Engineer: The target is a phosphoribulokinase/uridine kinase domain-containing protein from Bacillota, possibly a single domain of it.

Target sequence: MQNIVTSISERIDCLRQVKTHLLIAIDGRCAAGKTSLAAQLQEKYDCNVIHMDHFFLRPQQRTQERLQMAGGNVDHERFLEEVLKPISAGKSFSYRPFDCKRQKLAEPISINPCAINIIEGSYSCHQKLWDYYDLRLFLTVDSQEQLRRIIIRDGVEKAELFRRQWIPLEERYFAEYKIAERCDACYIN

Starting minibinder, 67 residues: QNEYEELAEKLKSMSREEIVRFMKEMAENGADALVMFFMFGWLYSNGLEDLITQDEELQDLFELYYP

Folding the sequences together gives this model.
């Protein structure tokens, strides 16, 4: 992880020489350590971190057509309007995370302007969001280690659900849109 | 063709007890997680989310899909 943080920091510092405002995506495989990586970058930089898992598809959007689209389970429309547009404008704003347990939007989270802004989570580099980012990063892990980490984190029963359903959905998105290949850098954690 | 529209029509025609039984059977028979996601969402959209809290097995299924 530290070598990855160092490499990404060099890219950020280089971009900051010519850009006063950075919007960075950390896409990648579940259990690859995206949240931990974003947290470590936030220790080093005064930056915002916004989590894509706050933007799961709302019940009324779950049509067959939408759920069959690669990346269709992320609410990219709401993410664009509530996050990417206001954060790019450099204003204070708030957004409402989707609470999966309650199946509705939760209380607002307030975001203040920062020069560096990190979006982390699988599907962050969705085609409709792609052009907003100054730097697009892909964090991955081998499949055996991925499952091992999910078992430790969530237990065997939930890990089986990930293996059978959630991981294949991510893999379809990565393959269909060549996400890793098109990102500016790819890191194995 | 539109499997989810057909599923919604089927659920709408069922009693509360039939819905609970059907959802548990679908999960037991290995229904796709997106199908289960849809059915749980349908309950919330139709004011039937109390069915989840009233059946221990259905609540366990819900928590499996929604931590």
């Amino acid at each position: 992880m530290q070598n990855i943080v160092t490499s990404i920091s060099e890219r950020i510092d280089c971009l900051r020489q010519v850009k006063t405002h950075l919007l960075i995506a950390i896409d990648g495989r579940c259990a690859a350590g995206k949240t931990s990586l974003a947290a470590q970058l936030q220790e080093k930089y005064d930056c915002n971190v916004i989590h894509m898992d706050h933007f799961f598809l709302r019940p009324q959007q779950r049509t067959q057509e939408r759920l069959q689209m690669a990346g269709g389970n992320v609410d990219h429309e709401r993410f664009l309007e509530e996050v990417l547009k206001p954060i790019s404008a450099g204003k204070s704003f708030s957004y409402r995370p989707f609470d999966c347990k309650r199946q509705k939007l939760a209380e607002p989270i307030s975001i203040n302007p920062c020069a560096i802004n990190i979006i982390e989570g699988s599907y962050s580099c969705h085609q409709k969001l792609w052009d907003y980012y100054d730097l697009r990063l892909f964090l991955t892990v081998d499949s055996q280690e991925q499952l091992r980490r999910i078992i430790i984190r969530d237990g065997v029963e939930k890990a089986e659900l990930f293996r059978r359903q959630w991981i294949p959905l991510e893999e379809r998105y990565f393959a269909e849109y060549k996400i890793a290949e098109r990102c500016d850098a790819c890191y194995i954690n | 063709q539109n499997e989810y529209e057909e599923l919604a029509e089927k659920l709408k025609s069922m009693s509360r007890e039939e819905i609970v039984r059907f959802m548990k059977e679908m999960a037991e028979n290995g229904a796709d997680a997106l199908v289960m996601f849809f059915m749980f969402g349908w309950l919330y959209s139709n004011g039937l989310e109390d069915l989840i809290t009233q059946d221990e097995e259905l609540q366990d299924l819900f928590e499996l899909y929604y931590p």

Where does it sit?

Analyst: Against target loops around Arg62 and Gln103, and a helical stretch from Glu157 to Leu169. All structures and binding effects here are computed predictions, not laboratory measurements.

Engineer: Each round builds on the current lead, initially the starting binder. Briefly: Leu34 to Glu plus Pro67 to Glu, and binding?

Analyst: They are predicted to impair it, so neither stays. Leu34 rests against target Leu67 and Leu169, while Pro67 only grazes the target. The variant cannot be placed reliably. A charge may suit that oily patch poorly, though neither substitution is isolated.

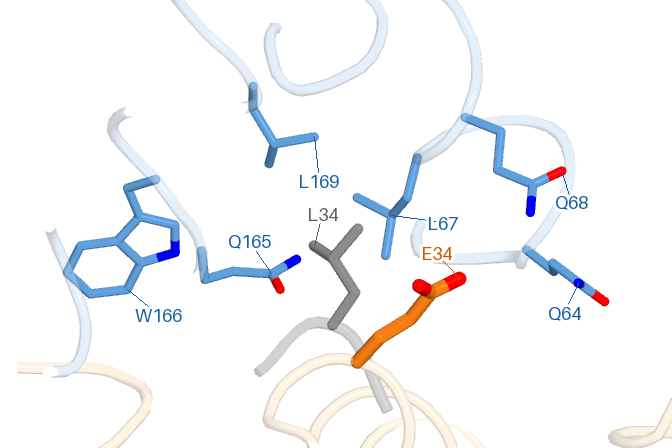
Leu34 to Glu, old side chain gray and new orange, with target residues including Leu67, Trp166 and Leu169 in blue. In every panel, a dashed line is a polar contact in that particular model; the text follows the consensus of the predictions, so the two can differ.

Engineer: So if I introduce Tyr66 to Gln, does binding go down?

Analyst: No, predicted binding rises sharply, making this the current lead. Tyrosine hydrogen-bonds to target Arg62 and touches Cys100 and Gln103. Glutamine instead hydrogen-bonds to target Gln103, with a backbone hydrogen bond to Lys158. Its slimmer, flexible side chain may let the binder settle closer, since binder Leu34 and Phe37 also gain contacts.

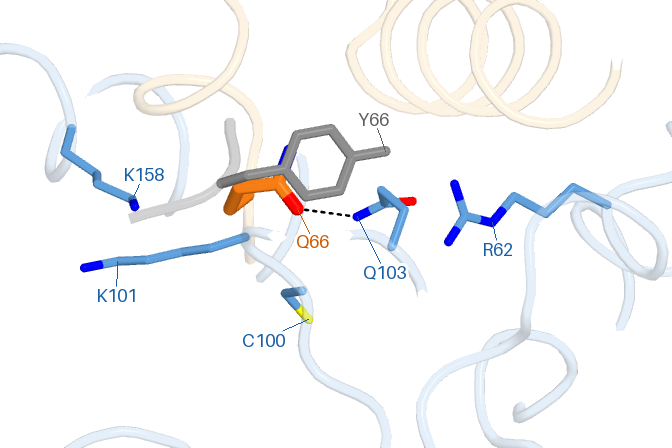
Tyr66 to Gln, with target Arg62, Gln103 and Lys158.

Engineer: Where does Glu3 to Ile with Phe62 to Met land relative to the current lead?

Analyst: Below it in the predictions, so both are dropped. Position 3 loses its backbone hydrogen bond to target Gln64. Methionine keeps the ring's contact with target Gln103 but not Lys101, and binder Gln66 loses its hydrogen bond to Gln103. Any of these losses could matter.

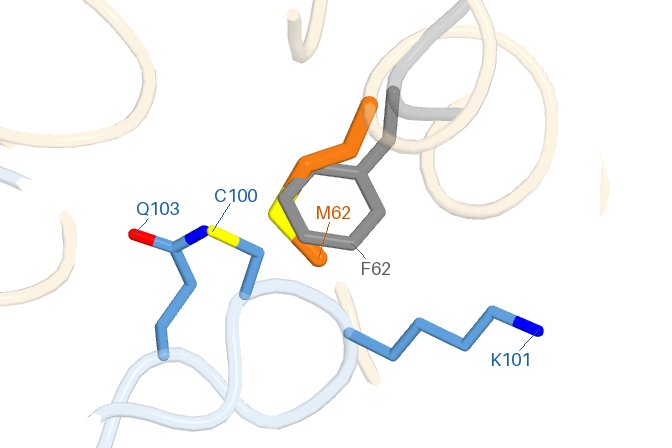
Phe62 to Met, with target Cys100, Lys101 and Gln103.

Engineer: Do Glu3 to Lys, Leu34 to Glu, Phe62 to Tyr and Tyr65 to Phe strengthen the binder's hold?

Analyst: No, modelled binding gets much weaker, and the lead stands. No dependable bound arrangement emerges for comparing contacts. Glutamate again replaces a leucine that lies against target Leu67, Trp166 and Leu169, making it a suspect among the four.

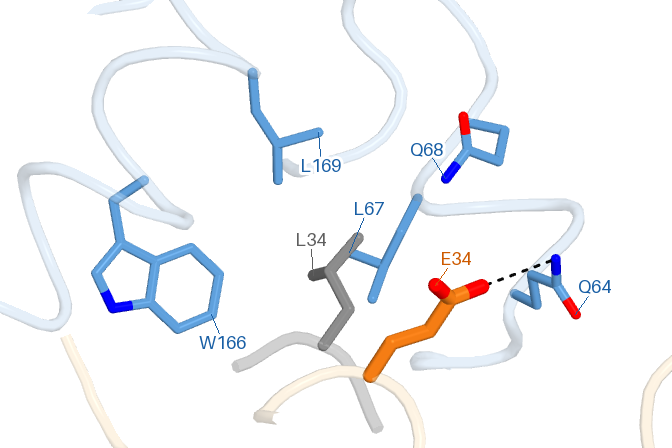
Leu34 to Glu, with target Leu67, Trp166 and Leu169.

Engineer: What is the net effect of Asp32 to Thr with Phe62 to Tyr?

Analyst: A large predicted loss in binding, so neither is kept. Position 32 skims target Gln165 either way. Tyr62 adds hydrogen bonds to the target backbone at Cys100 and Lys101, but leaves Gln103, which also loses its bond to binder Gln66. New hydrogen bonds may come at their neighbours' expense.

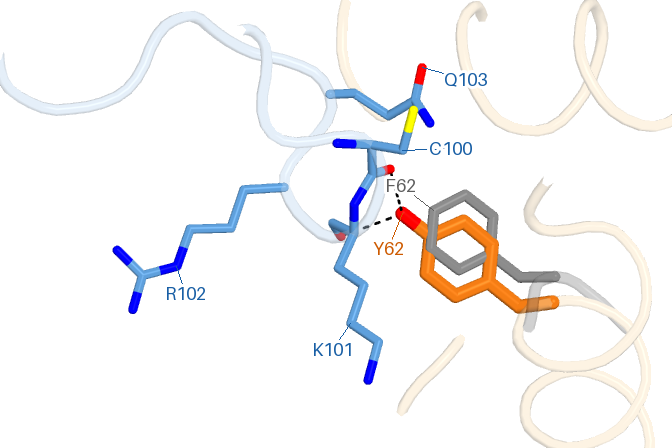
Phe62 to Tyr, with target Cys100, Lys101 and Gln103.

Engineer: Do Glu3 to Asn, Ala33 to Thr, Leu34 to Phe and Leu64 to Tyr make a better binder?

Analyst: No, a worse one by prediction, so the lead stays. Positions 33 and 34 both lose target Trp166, and the binder's N-terminus loses its backbone hydrogen bonds to target Gln64. Tyr64 keeps leucine's neighbours, target Glu157, Lys158 and Leu161. The larger side chains may fit less well beside Trp166.

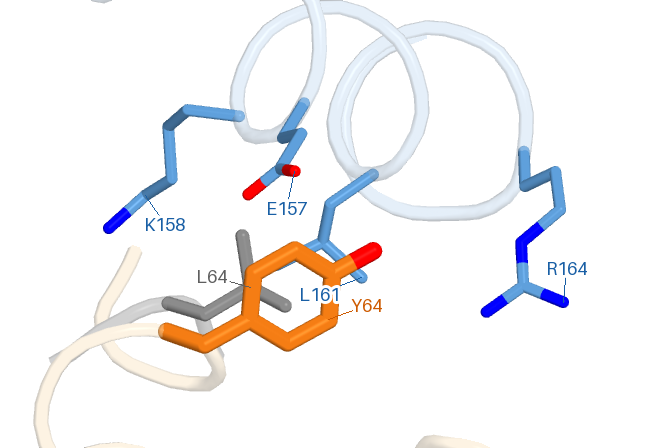
Leu64 to Tyr, with target Glu157, Lys158 and Leu161.

Engineer: Briefly: Ser45 to Ile plus Asp60 to Arg, and binding?

Analyst: They improve predicted binding, and both carry forward. Serine hardly reaches target Pro59 and Gln60, whereas isoleucine packs against them. Asp60 has no lasting partner, but the longer, positive arginine forms a salt bridge with target Glu157. Either or both could explain the gain.

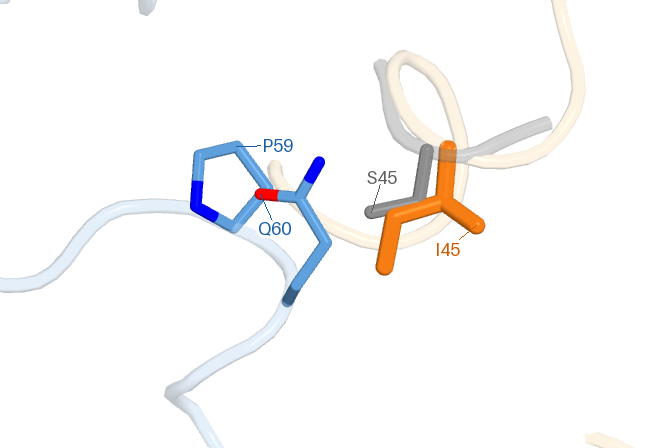
Ser45 to Ile, with target Pro59 and Gln60.

Engineer: If I introduce Glu3 to Met, Asp32 to Glu, Tyr44 to Phe and Tyr65 to Trp, does binding go down?

Analyst: Yes, it is predicted to drop steeply, so all are discarded. The first three keep their contacts, and Trp65 adds target Gln165 to Leu161. Those contacts hardly explain the drop, although binder Gln66 again loses its bond to target Gln103.

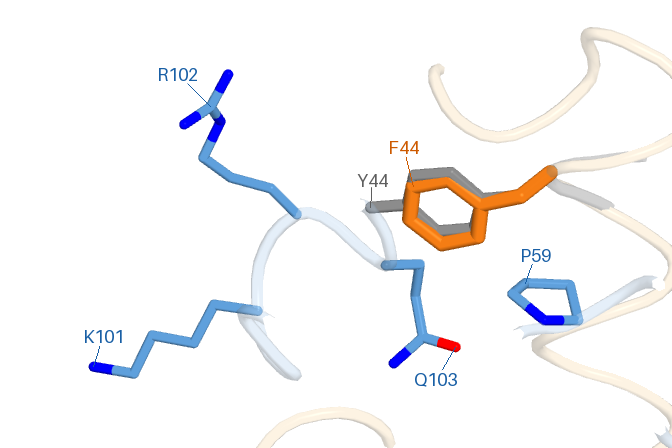
Tyr44 to Phe, with target Arg102 and Gln103.

Engineer: Where does Ala33 to Val with Tyr44 to Phe land?

Analyst: Above the current lead in predicted binding, so it takes over. Valine retains alanine's contacts with target Gln165 and Trp166 and also reaches Leu161. Position 44 lies against target Arg102 and Gln103 with or without its hydroxyl. Added nonpolar packing is a plausible reason, though valine is never tried alone.

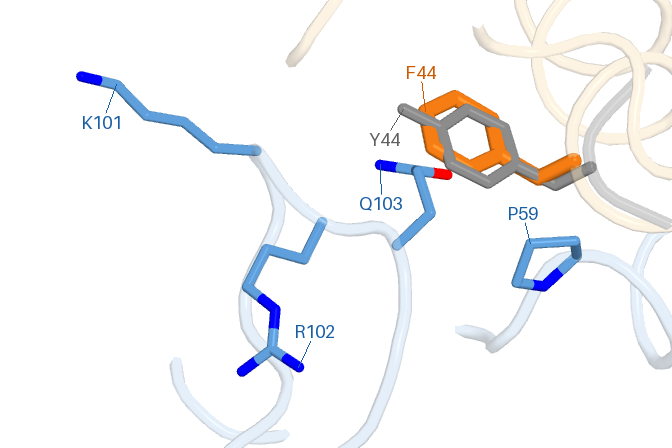
Tyr44 to Phe, with target Pro59, Arg102 and Gln103.

Engineer: Do Asp32 to Asn and Glu63 to Ala tighten the hold?

Analyst: No, computed binding weakens, and the lead is unchanged. Position 32 still brushes target Gln165, and position 63 keeps its backbone hydrogen bond to target Lys158. The cost may be indirect, as the bond from binder Gln66 to target Gln103 disappears.

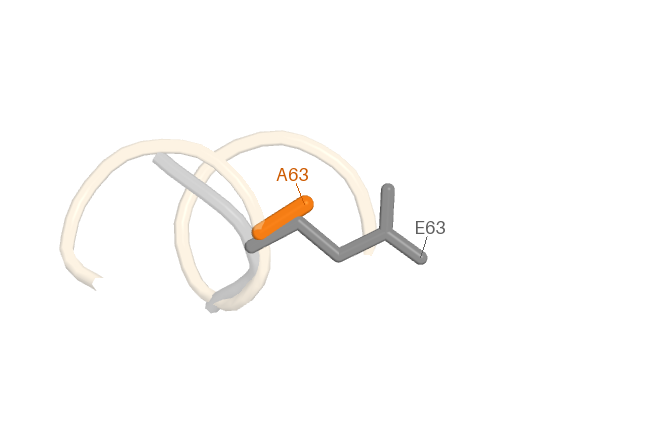
Glu63 to Ala, with no target residue near enough to draw.

Engineer: What is the net effect of Phe38 to Gln with Glu63 to Phe?

Analyst: A net gain in predicted binding, giving a new lead. Phe38 leans on target Arg62, whereas glutamine hydrogen-bonds to that residue's backbone and touches target Leu67. Phe63 keeps the backbone bond to target Lys158 and adds packing against Lys101. An amide suits an accessible backbone, and a ring can cover lysine's hydrocarbon stem, so both may contribute.

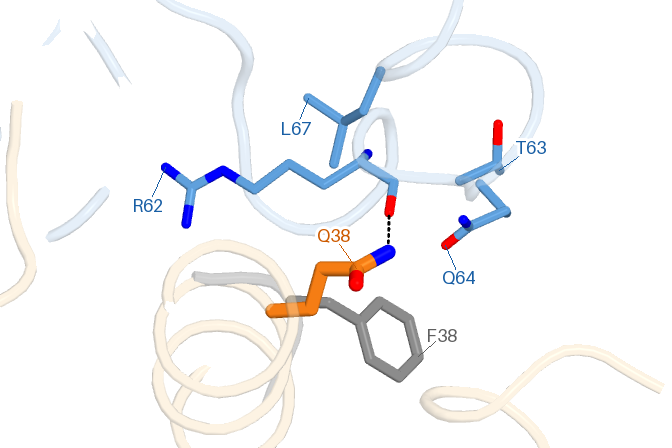
Phe38 to Gln, with target Arg62 and Leu67.

Engineer: Do Leu34 to Ile and Tyr65 to His make a better binder?

Analyst: No, it is predicted to be about the same, so the lead remains. Isoleucine keeps leucine's contacts with target Leu67, Gln165 and Trp166, and histidine meets target Leu161 as tyrosine does. Both positions seem to tolerate these related shapes.

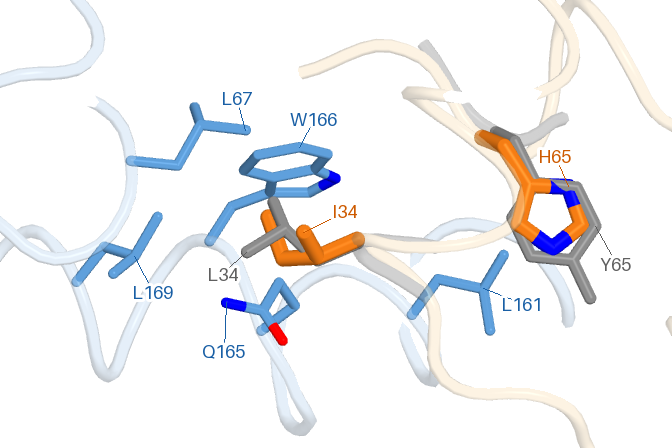
Leu34 to Ile and Tyr65 to His, with target Leu67, Leu161, Gln165 and Trp166.

Engineer: Briefly: Met26 to Leu, Phe37 to Trp, Gln59 to Tyr and Phe63 back to Glu, and binding?

Analyst: They are expected to improve it, and all join the lead. Trp37 keeps phenylalanine's packing against target Arg62 and Trp166, adds Leu67 and Asn73, and makes a backbone hydrogen bond to Arg62. Position 26 stays off the interface, Tyr59 just grazes target Lys101, and Glu63 gives up packing there. The larger ring at 37 probably fills its space better, but this round cannot separate the four.

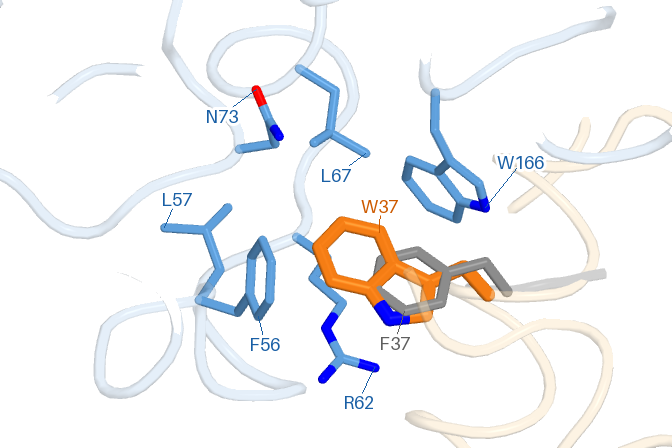
Phe37 to Trp, with target Arg62, Leu67, Asn73 and Trp166.

Engineer: If I introduce Gly41 to Ile and Ile45 back to Ser, does binding go down?

Analyst: Yes, predicted binding falls a long way, so neither stays. Ile41 presses against target Pro59, which glycine scarcely reaches, but Ser45 loses target Pro59 and Gln60. Binder Leu34 also shifts off target Gln165 and Trp166, and binder Trp37 loses its backbone bond. Bulk at 41 may displace the helix, compounding the lost packing at 45.

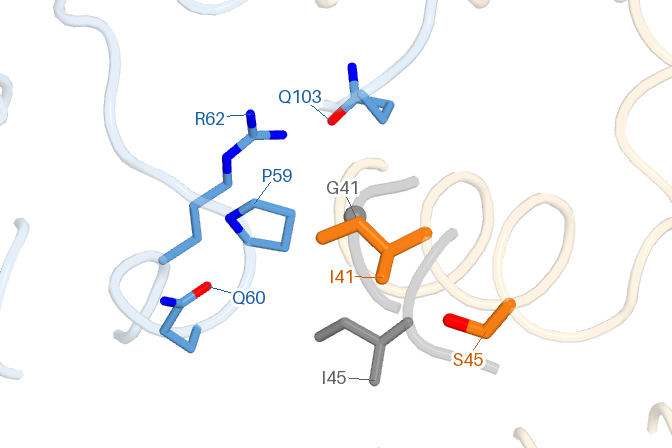
Gly41 to Ile and Ile45 to Ser, with target Pro59, Gln60, Arg62 and Gln103.

Engineer: Where does Leu34 to Ile with Phe44 back to Tyr land?

Analyst: On par in the predictions, so the lead holds. Ile34 keeps target Gln165 and Trp166 but loses Leu67. Tyr44 retains the ring's packing and adds a hydrogen bond to the backbone of target Lys101, without evident net benefit.

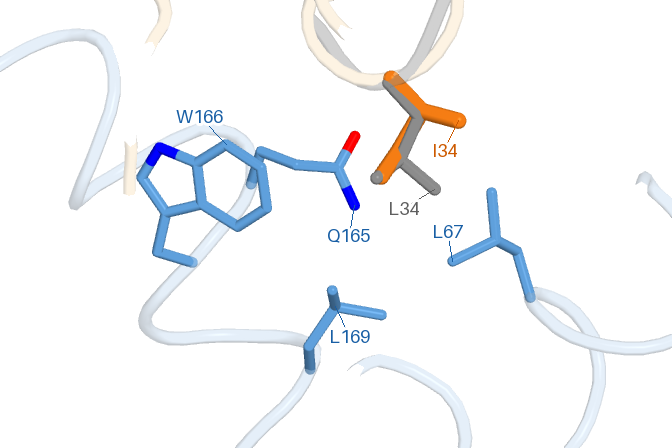
Leu34 to Ile, with target Leu67, Gln165 and Trp166.

Engineer: Which design is best overall?

Analyst: The lead from round thirteen, which has a confidently modelled interface and is predicted to bind far better than the start. It carries Leu26, Val33, Trp37, Gln38, Phe44, Ile45, Tyr59, Arg60 and Gln66.

Its sequence: QNEYEELAEKLKSMSREEIVRFMKELAENGADVLVMWQMFGWLFINGLEDLITQDEELYRLFELYQP

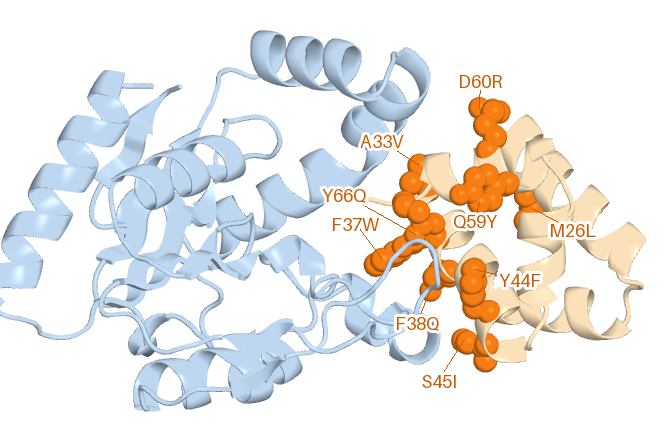
The final complex, target pale blue and binder pale orange, with side chains that differ from the start as orange spheres.

Engineer: What does this target want from a binder?

Analyst: The predictions most clearly favor glutamine at 66, hydrogen-bonded to target Gln103. Every round that breaks that bond fares worse.

The other preferences come from grouped substitutions and are less certain. They favor a nonpolar cluster against target Trp166: valine at 33, leucine or isoleucine at 34, and tryptophan at 37. Around it go an amide at 38 for the backbone of target Arg62, phenylalanine or tyrosine at 44 against target Arg102, isoleucine at 45 over target Pro59, and arginine at 60 facing target Glu157.

They disfavor designs with glutamate at 34, methionine or tyrosine replacing Phe62, or bulk at 41 combined with serine at 45.